# Redesigning a nanobody against a bacterial 2Fe-2S ferredoxin

The target is a bacterial 2Fe-2S ferredoxin: MAKVTYITPSGNEVVVEDAIGNLMEIAREYDVEGIEGACSGCCSCATCHVRVKAEWLDKTGRATEAEQDLIDLESGTDERSRLSCQIEMSDELDGLVVEVAPF

The starting nanobody, numbered sequentially along its chain, is: QVQLQESGGGLVQAGGSLRLSCAASGTILKNLPVGWYRQAPGKERELVAGILSYGRTRYADSVKSRFTISRDNAKNTVYLQMNSLKPEDTAVYYCAAYEVSPELYSYWGQGTQVTVSS

Modelled complex:
């Protein structure tokens, strides 16, 4: 069982105690501000973009070149930027905190 | 099999215009992010312009206001209109499209040469 916390663009926190699935699926189930809407979960729009804190990068992994290219199209470009659909929750990520775009 | 094909490149004098096309087969571009990239000899490939799902667009600072990306969903084609061309725009131009589900994957065309003479 793993907990994830989303920090929304308005500064609110959404805490999910028993997170199962990737960060986009979880965020949509809990109506997280900034990761819902018209893209229907395809992760091809800016609404699925999150930032991962530096201390978590080794556990979440880093964006592949293709993922980074897509993030660059969306304007959010640093090593902490990830597409939420590309991070699968696991027990190793218990306590993960991510920031939801727009930043 | 997905294929992207660029066309519309060529030789043009500085100040001129060209319209590049990126036509796709084997996938539907209307819901995919698409980017135009360029690579000049001896330089790294760079993003020129992008069009996201729902039509949002982005441009590199070096081409802002001179280039326009657009999409024609009926023709399954993305365009790059290039105006006020400069010699430094000389490069091979590539288009790429991104499918994210079920797995993130990028498709690239073979490129089209644009040469701007001074």
């Amino acid at each position: 069982m793993a907990k994830v916390t989303y920090i929304t663009p308005s500064g609110n926190e959404v805490v999910v105690e028993d997170a199962i699935g990737n960060l986009m699926e979880i965020a949509r189930e809990y109506d997280v501000e900034g990761i819902e809407g018209a893209c229907s979960g395809c992760c091809s729009c800016a609404t699925c973009h999150v930032r991962v804190k530096a201390e978590w990068l080794d556990k979440t992994g880093r964006a592949t070149e293709a993922e980074q290219d897509l993030i660059d199209l969306e304007s959010g470009t640093d090593e902490r930027s990830r597409l939420s659909c590309q991070i699968e929750m696991s027990d190793e990520l218990d306590g993960l905190v991510v920031e939801v775009a727009p930043f | 099999q997905v294929q992207l094909q660029e066309s519309g490149g060529g030789l043009v004098q500085a100040g001129g215009s060209l319209r590049l096309s990126c036509a796709a087969s084997g996938t539907i571009l209307k819901n995919l992010p698409v980017g135009w990239y360029r690579q000049a000899p001896g330089k790294e490939r760079e993003l020129v312009a992008g069009i996201l799902s729902y039509g949002r667009t982005r441009y590199a600072d070096s081409v802002k206001s001179r280039f326009t990306i657009s999409r024609d969903n009926a023709k399954n084609t993305v365009y790059l209109q290039m105006n006020s061309l400069k010699p430094e725009d000389t490069a091979v131009y590539y288009c790429a499209a991104y499918e994210v589900s079920p797995e993130l994957y990028s498709y690239w065309g073979q490129g089209t040469q644009v040469t701007v003479s001074s």

Every structure here, and every verdict on whether a change helps, harms or preserves binding, is computed rather than measured.

## Tyr54His and Ser106Glu

Q: What happens when the nanobody takes Tyr54His in CDR2 and Ser106Glu in CDR3?

A: The pair is predicted to strengthen binding. Tyr54 hydrogen-bonds to the backbone of target Ala38 and Cys39, whereas His54 rests against Cys45. Ser106 only grazes target Ala66, while the longer Glu106 lies against both Ala66 and Asp69, despite sharing the aspartate's negative charge. That added reach may help, but neither change is tested alone. This variant becomes the parent sequence.

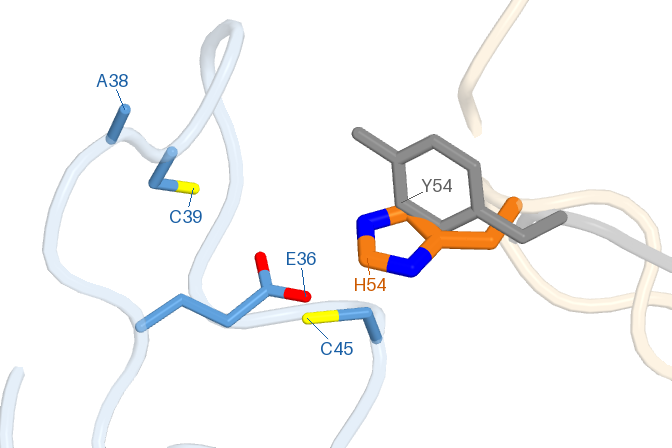
Tyr54His near target Ala38, Cys39 and Cys45, with the old side chain in gray, the new one in orange and target residues in blue. Throughout, dashed lines are the polar contacts of just the one model drawn; the text follows the consensus of the predictions, so the two can differ.

## Arg58Ser

Q: How does Arg58Ser, which shortens a CDR2 side chain, affect the design?

A: Predicted binding is essentially unchanged. Arg58 hydrogen-bonds to the backbone of target Asp72 and touches Ser75; serine bonds to the backbone of Leu73 instead. One backbone bond seems to substitute for another, with no need for a positive charge. The parent sequence keeps Arg58.

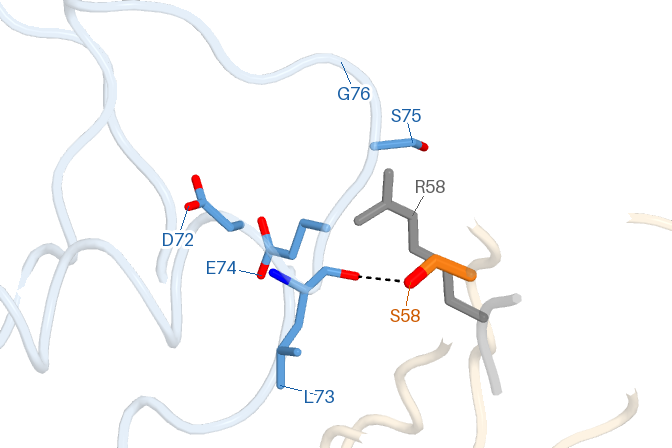
Arg58Ser beside target Asp72, Leu73 and Ser75.

## Pro33Leu

Q: What does Pro33Leu do in CDR1?

A: It brings a large predicted loss. Pro33 nestles against target Ser44 and Leu70, and with leucine there is no reliable model of the complex. Leucine is also nonpolar, so proline's compact shape or its restraint on the backbone may be what matters.

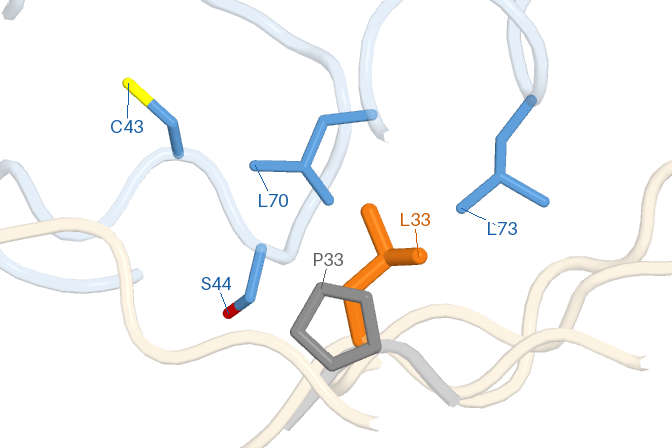
Pro33Leu with target Ser44, Leu70 and Leu73.

## Tyr98Trp and Leu104Ile

Q: How do Tyr98Trp and Leu104Ile fare together in CDR3?

A: The variant scores about level with the parent sequence. Tryptophan covers target Asp69, Leu70 and Leu73 just as tyrosine does, suggesting that either ring suits this helical surface. Ile104 keeps leucine's contacts with target Ala66 and Glu67 and adds Gln86. Neither change is carried forward.

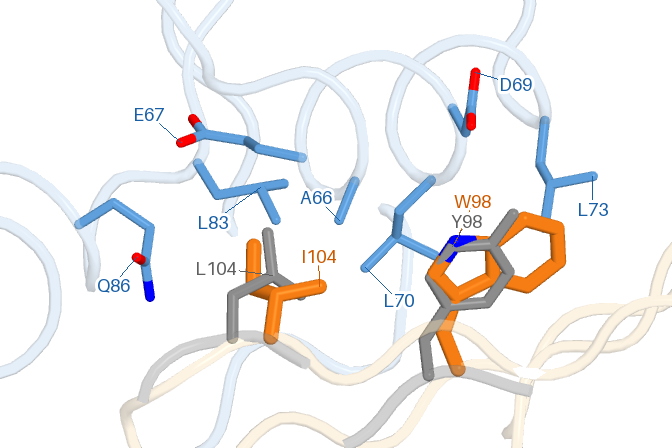
Tyr98Trp and Leu104Ile among target Ala66, Asp69, Leu70, Leu73 and Gln86.

## Arg58Gly and Tyr98Leu

Q: What follows from combining Arg58Gly in CDR2 with Tyr98Leu in CDR3?

A: Binding is predicted to weaken sharply, and the nanobody cannot be placed with confidence. The changes remove the side chain that reaches target Asp72 and Ser75 and the ring that covers Asp69, Leu70 and Leu73. Since serine is tolerated at binder position 58, the lost ring is a plausible cause, though glycine could also loosen CDR2.

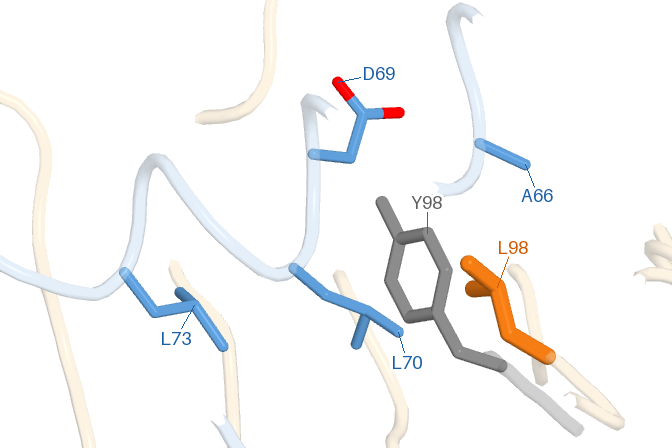
Tyr98Leu beside target Asp69, Leu70 and Leu73.

## Leu52Asp and Tyr98Arg

Q: What if Leu52Asp in CDR2 and Tyr98Arg in CDR3 introduce charges?

A: The variant scores far below the parent sequence and yields no dependable bound structure. Binder Leu52 and Tyr98 both lean on target Leu73, and Leu52 also meets Glu74. Charged groups are probably poor partners for that leucine, and Asp52 might repel the glutamate.

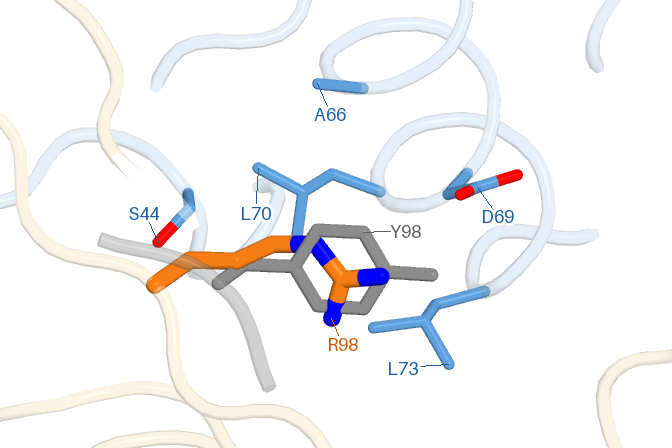
Tyr98Arg with target Asp69, Leu70 and Leu73.

## Gly50Glu and Leu104Met

Q: Where do Gly50Glu in CDR2 and Leu104Met in CDR3 leave the design?

A: They produce a large predicted loss, with the binding geometry unresolved. Gly50 just brushes target Leu73, so glutamate may force bulk and charge into a tight nonpolar space. Methionine could also disturb the fit that Leu104 has with target Ala66 and Glu67.

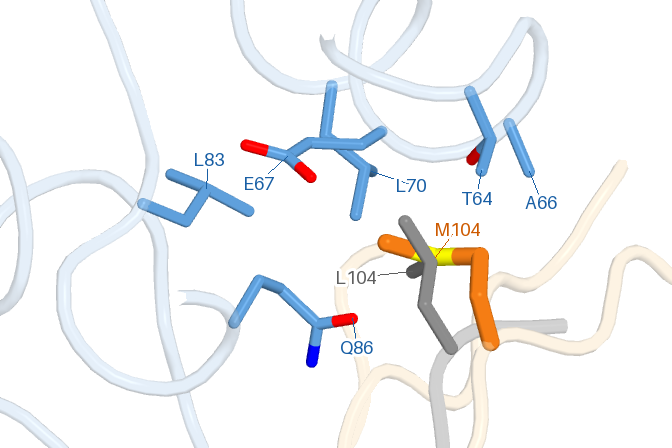
Leu104Met near target Ala66, Glu67 and Gln86.

## Val100Leu and Glu106Phe

Q: How does CDR3 respond to the bulkier Val100Leu and Glu106Phe?

A: Predicted binding falls steeply, and no convincing complex emerges. Val100 sits at the edge of contact with target Cys43, Ser44, Leu70, Cys85 and Gln86, surroundings that may lack room for leucine. Phe106 also replaces the glutamate lying along target Ala66 and Asp69, so either change could be responsible.

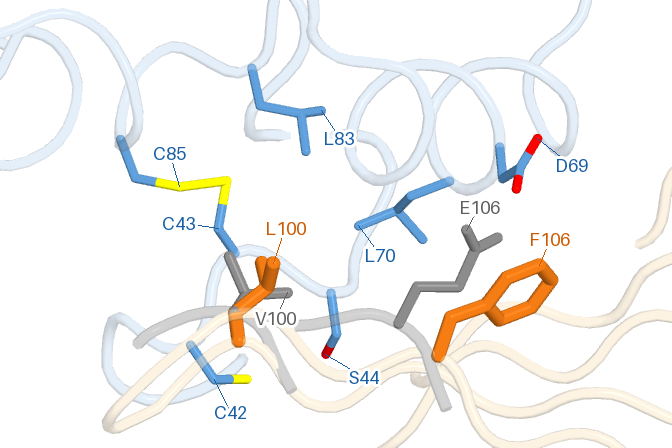
Val100Leu and Glu106Phe with target Cys43, Ser44, Asp69 and Leu70.

## His54Asp and Pro102Arg

Q: What comes of His54Asp in CDR2 together with Pro102Arg in CDR3?

A: The result is a predicted gain. Pro102 has no consistent partner, but Arg102 forms salt bridges with target Glu25 and Glu88, and the backbone of binder Ser101 gains a hydrogen bond to target Gln86. Asp54 retains only a trace of histidine's contact with target Cys45. A positive charge near acidic residues is an appealing explanation, although the changes are not separated. Both join Glu106 in the new parent sequence.

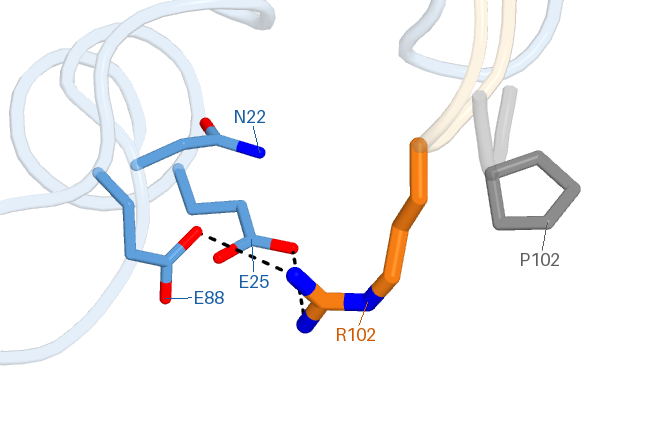
Pro102Arg with target Asn22, Glu25 and Glu88.

## Asn31Tyr

Q: Does Asn31Tyr in CDR1 make a difference?

A: Predicted binding holds steady. Asparagine and tyrosine each only skim target Ser44, so the larger ring apparently finds nothing new to engage. The parent sequence keeps Asn31.

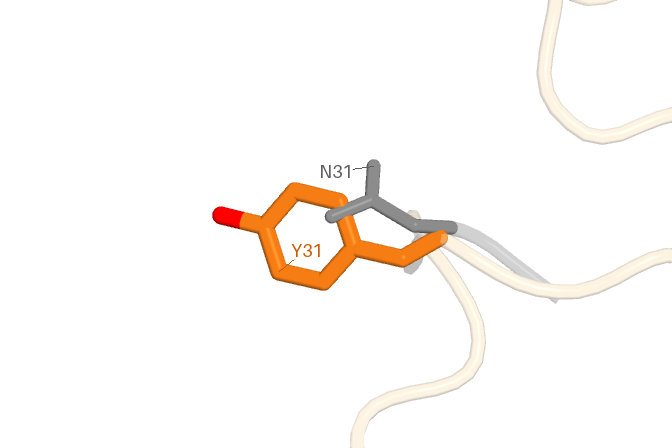
Asn31Tyr, with no target residue near enough to be drawn.

## Gly50Phe and Leu52Ile

Q: What is the effect of Gly50Phe and Leu52Ile, both in CDR2?

A: They are predicted to weaken binding greatly, leaving no trustworthy bound arrangement. Gly50 and Leu52 both sit by target Leu73. Phenylalanine may crowd that spot, as suspected for glutamate, while isoleucine branches closer to the backbone and may not reproduce leucine's fit against target Leu73 and Glu74.

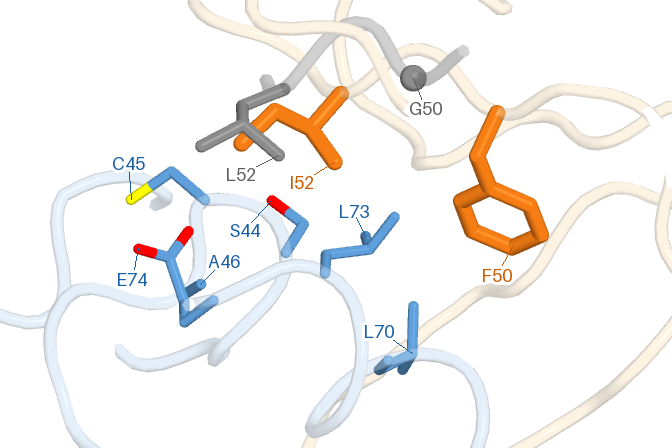
Gly50Phe and Leu52Ile near target Leu70, Leu73 and Glu74.

## Pro33Tyr

Q: How does an aromatic ring fare in CDR1, with Pro33Tyr?

A: This variant scores far below the parent sequence. Its position on the target is too uncertain to assign contacts, but tyrosine is plausibly too large for the place proline occupies beside target Ser44 and Leu70.

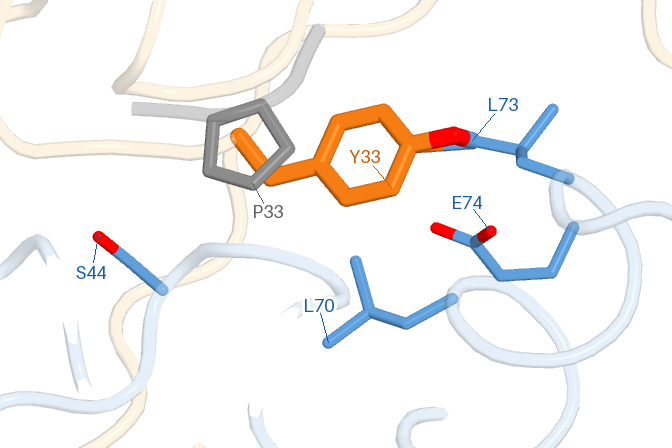
Pro33Tyr beside target Ser44, Leu70 and Leu73.

## Gly35Pro

Q: What does Gly35Pro do at the end of CDR1?

A: It is predicted to weaken binding. Proline presses on target Leu73, which glycine hardly reaches, and binder Arg56 gains a salt bridge to target Glu74. However, binder Tyr98 loses target Asp69 and Leu73, and binder Leu52 loses Glu74. The new contacts appear to come at the expense of more useful ones.

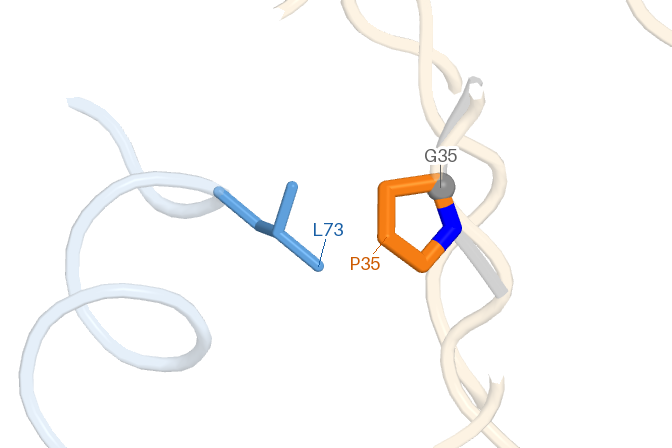
Gly35Pro next to target Leu73.

## Pro33Phe and Arg102Ser

Q: What happens with Pro33Phe in CDR1 and Arg102Ser in CDR3?

A: The predicted loss is large, and the complex cannot be modelled reliably. Serine cannot make arginine's salt bridges to target Glu25 and Glu88, while phenylalanine replaces the proline at target Ser44 and Leu70. Given the results for Pro33Leu and Pro33Tyr, the CDR1 change could well be enough by itself.

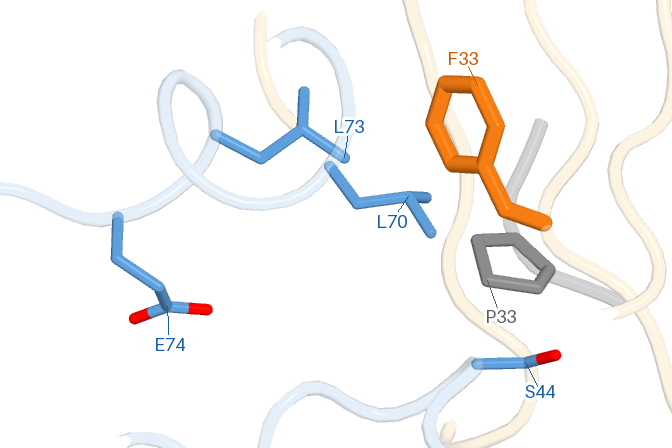
Pro33Phe with target Ser44, Leu70 and Leu73.

## Ser53Thr and Tyr98Leu

Q: How does Ser53Thr in CDR2 combine with Tyr98Leu in CDR3?

A: The pair scores far below the parent sequence. Ser53 hydrogen-bonds to the backbone of target Ser44 and fits against Ser44 and Cys45; threonine loses the bond and makes only glancing contact. Leu98 still meets target Asp69 and Leu70 but misses Leu73. Each change gives up a contact, so both may contribute.

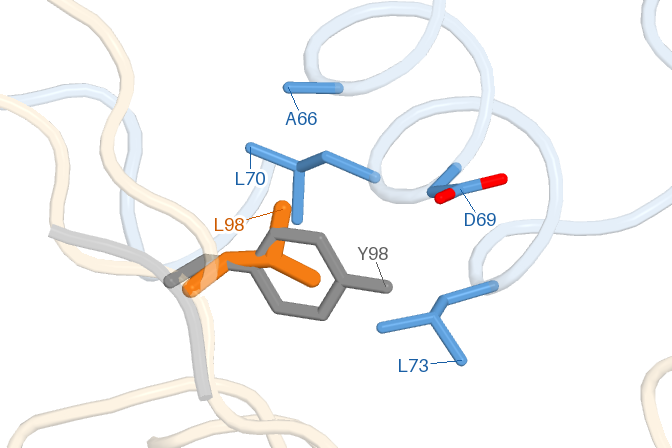
Tyr98Leu near target Ala66, Asp69, Leu70 and Leu73.

## Val34Leu

Q: Does adding one carbon, with Val34Leu in CDR1, matter?

A: Yes, it brings a predicted loss. Both side chains are only marginally in touch with target Leu73, and the contacts do not explain the result.

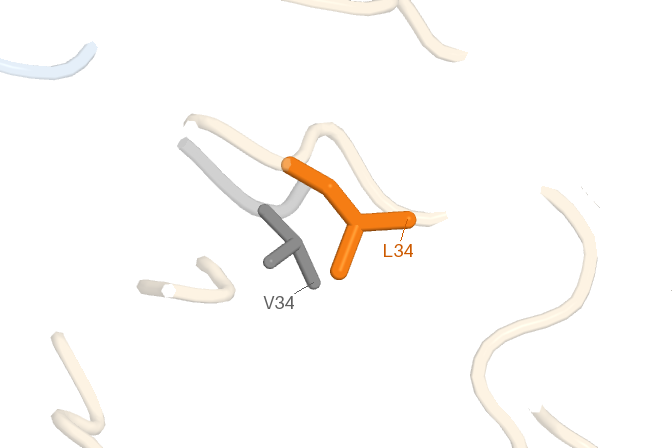
Val34Leu, with no target residue close enough to show.

## Val100Ser

Q: What does a hydroxyl group do in CDR3, with Val100Ser?

A: The change is predicted to weaken binding. Serine keeps valine's contact with target Cys43 and even adds a hydrogen bond to its backbone. That bond may not repay the cost of taking a hydroxyl out of water, and valine probably fills the space better.

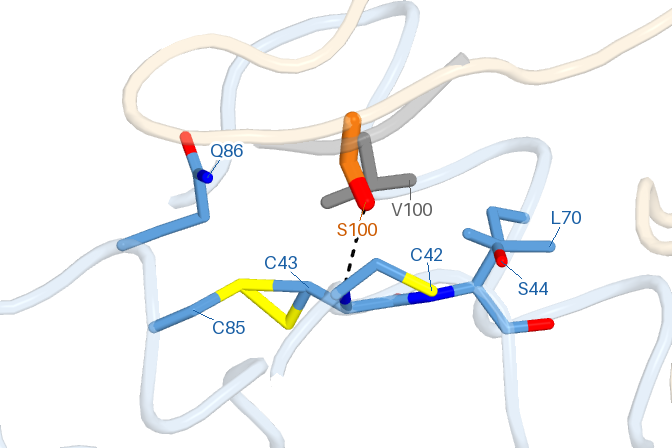
Val100Ser among target Cys42, Cys43, Ser44 and Leu70.

## Leu104Val

Q: What does shortening a CDR3 side chain do, with Leu104Val?

A: The change is predicted to strengthen binding. Valine keeps leucine's contacts with target Ala66 and Glu67 and adds Leu70 and Gln86, although binder Arg102 loses its salt bridge to target Glu25. A smaller side chain reaching more of the surface suggests that the loop settles closer to the target's helices. Val104 enters the parent sequence.

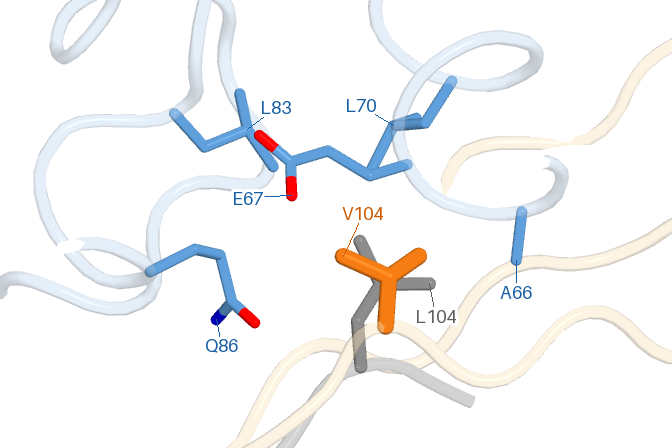
Leu104Val with target Ala66, Glu67, Leu70 and Gln86.

## Pro33Arg

Q: How does a positive charge fare in CDR1, with Pro33Arg?

A: It brings a large predicted loss. Proline touches only target Ser44 and Leu70, whereas arginine also hydrogen-bonds to the backbone of Cys43, Ser44 and Cys45, reaches Leu73 and forms a salt bridge with Glu74. Meanwhile, binder Leu52 loses its hold on target Leu73. Fitting a long, charged residue here probably costs more than the added contacts return.

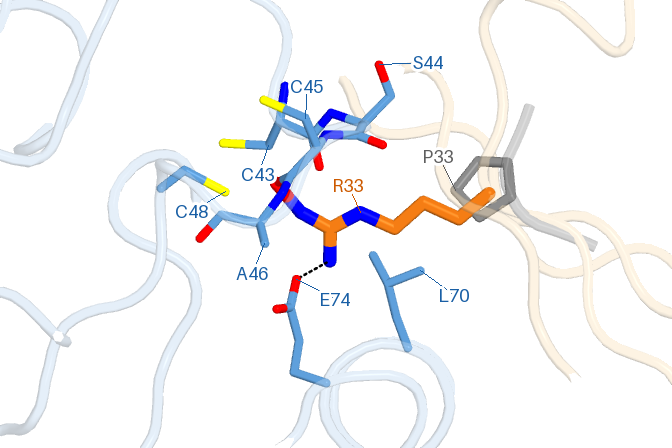
Pro33Arg among target Cys43, Ser44, Cys45, Leu70 and Glu74.

## The resulting design

The best design carries Tyr54Asp, Pro102Arg, Leu104Val and Ser106Glu. It scores far above the starting nanobody, and its interface is predicted with confidence.

Its sequence is: QVQLQESGGGLVQAGGSLRLSCAASGTILKNLPVGWYRQAPGKERELVAGILSDGRTRYADSVKSRFTISRDNAKNTVYLQMNSLKPEDTAVYYCAAYEVSREVYEYWGQGTQVTVSS

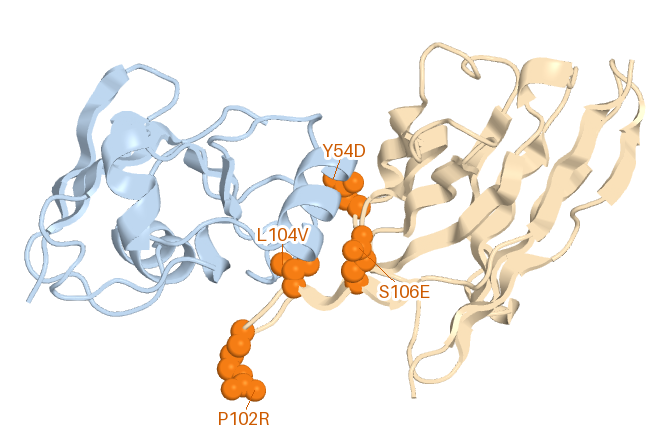
The whole final complex, with the target in pale blue, the binder in pale orange and the side chains that differ from the start as orange spheres.

## What this ferredoxin wants from a binder

The predictions favor close nonpolar packing around target Leu70 and Leu73, supplied by binder Pro33, framework Leu47, Leu52 and an aromatic ring at position 98. The evidence is clearest for Pro33, where every replacement tried, all of them larger, gives a large predicted loss. Support for Leu52 and the ring comes from paired changes and is less direct.

In CDR3, the predictions favor compact nonpolar side chains: Val100 against target Cys42 and Cys43, and Val104 against Ala66, Glu67, Leu70 and Gln86. Around this core, binder Ser53, Arg56 and Arg58 hydrogen-bond to the target's backbone, though serine serves about equally at position 58. Binder Asp54, Arg102 and Glu106 arrive through paired changes, so their individual value is uncertain, and the Arg102 salt bridges are not a steady feature of the final interface.

The predictions argue against replacing binder Pro33, putting leucine at 34, proline at 35 or serine at 100, and probably against bulk at 50 or charge at 52 and 98. Above all, they favor preserving the fit around target Leu70 and Leu73 over adding contacts that disturb it.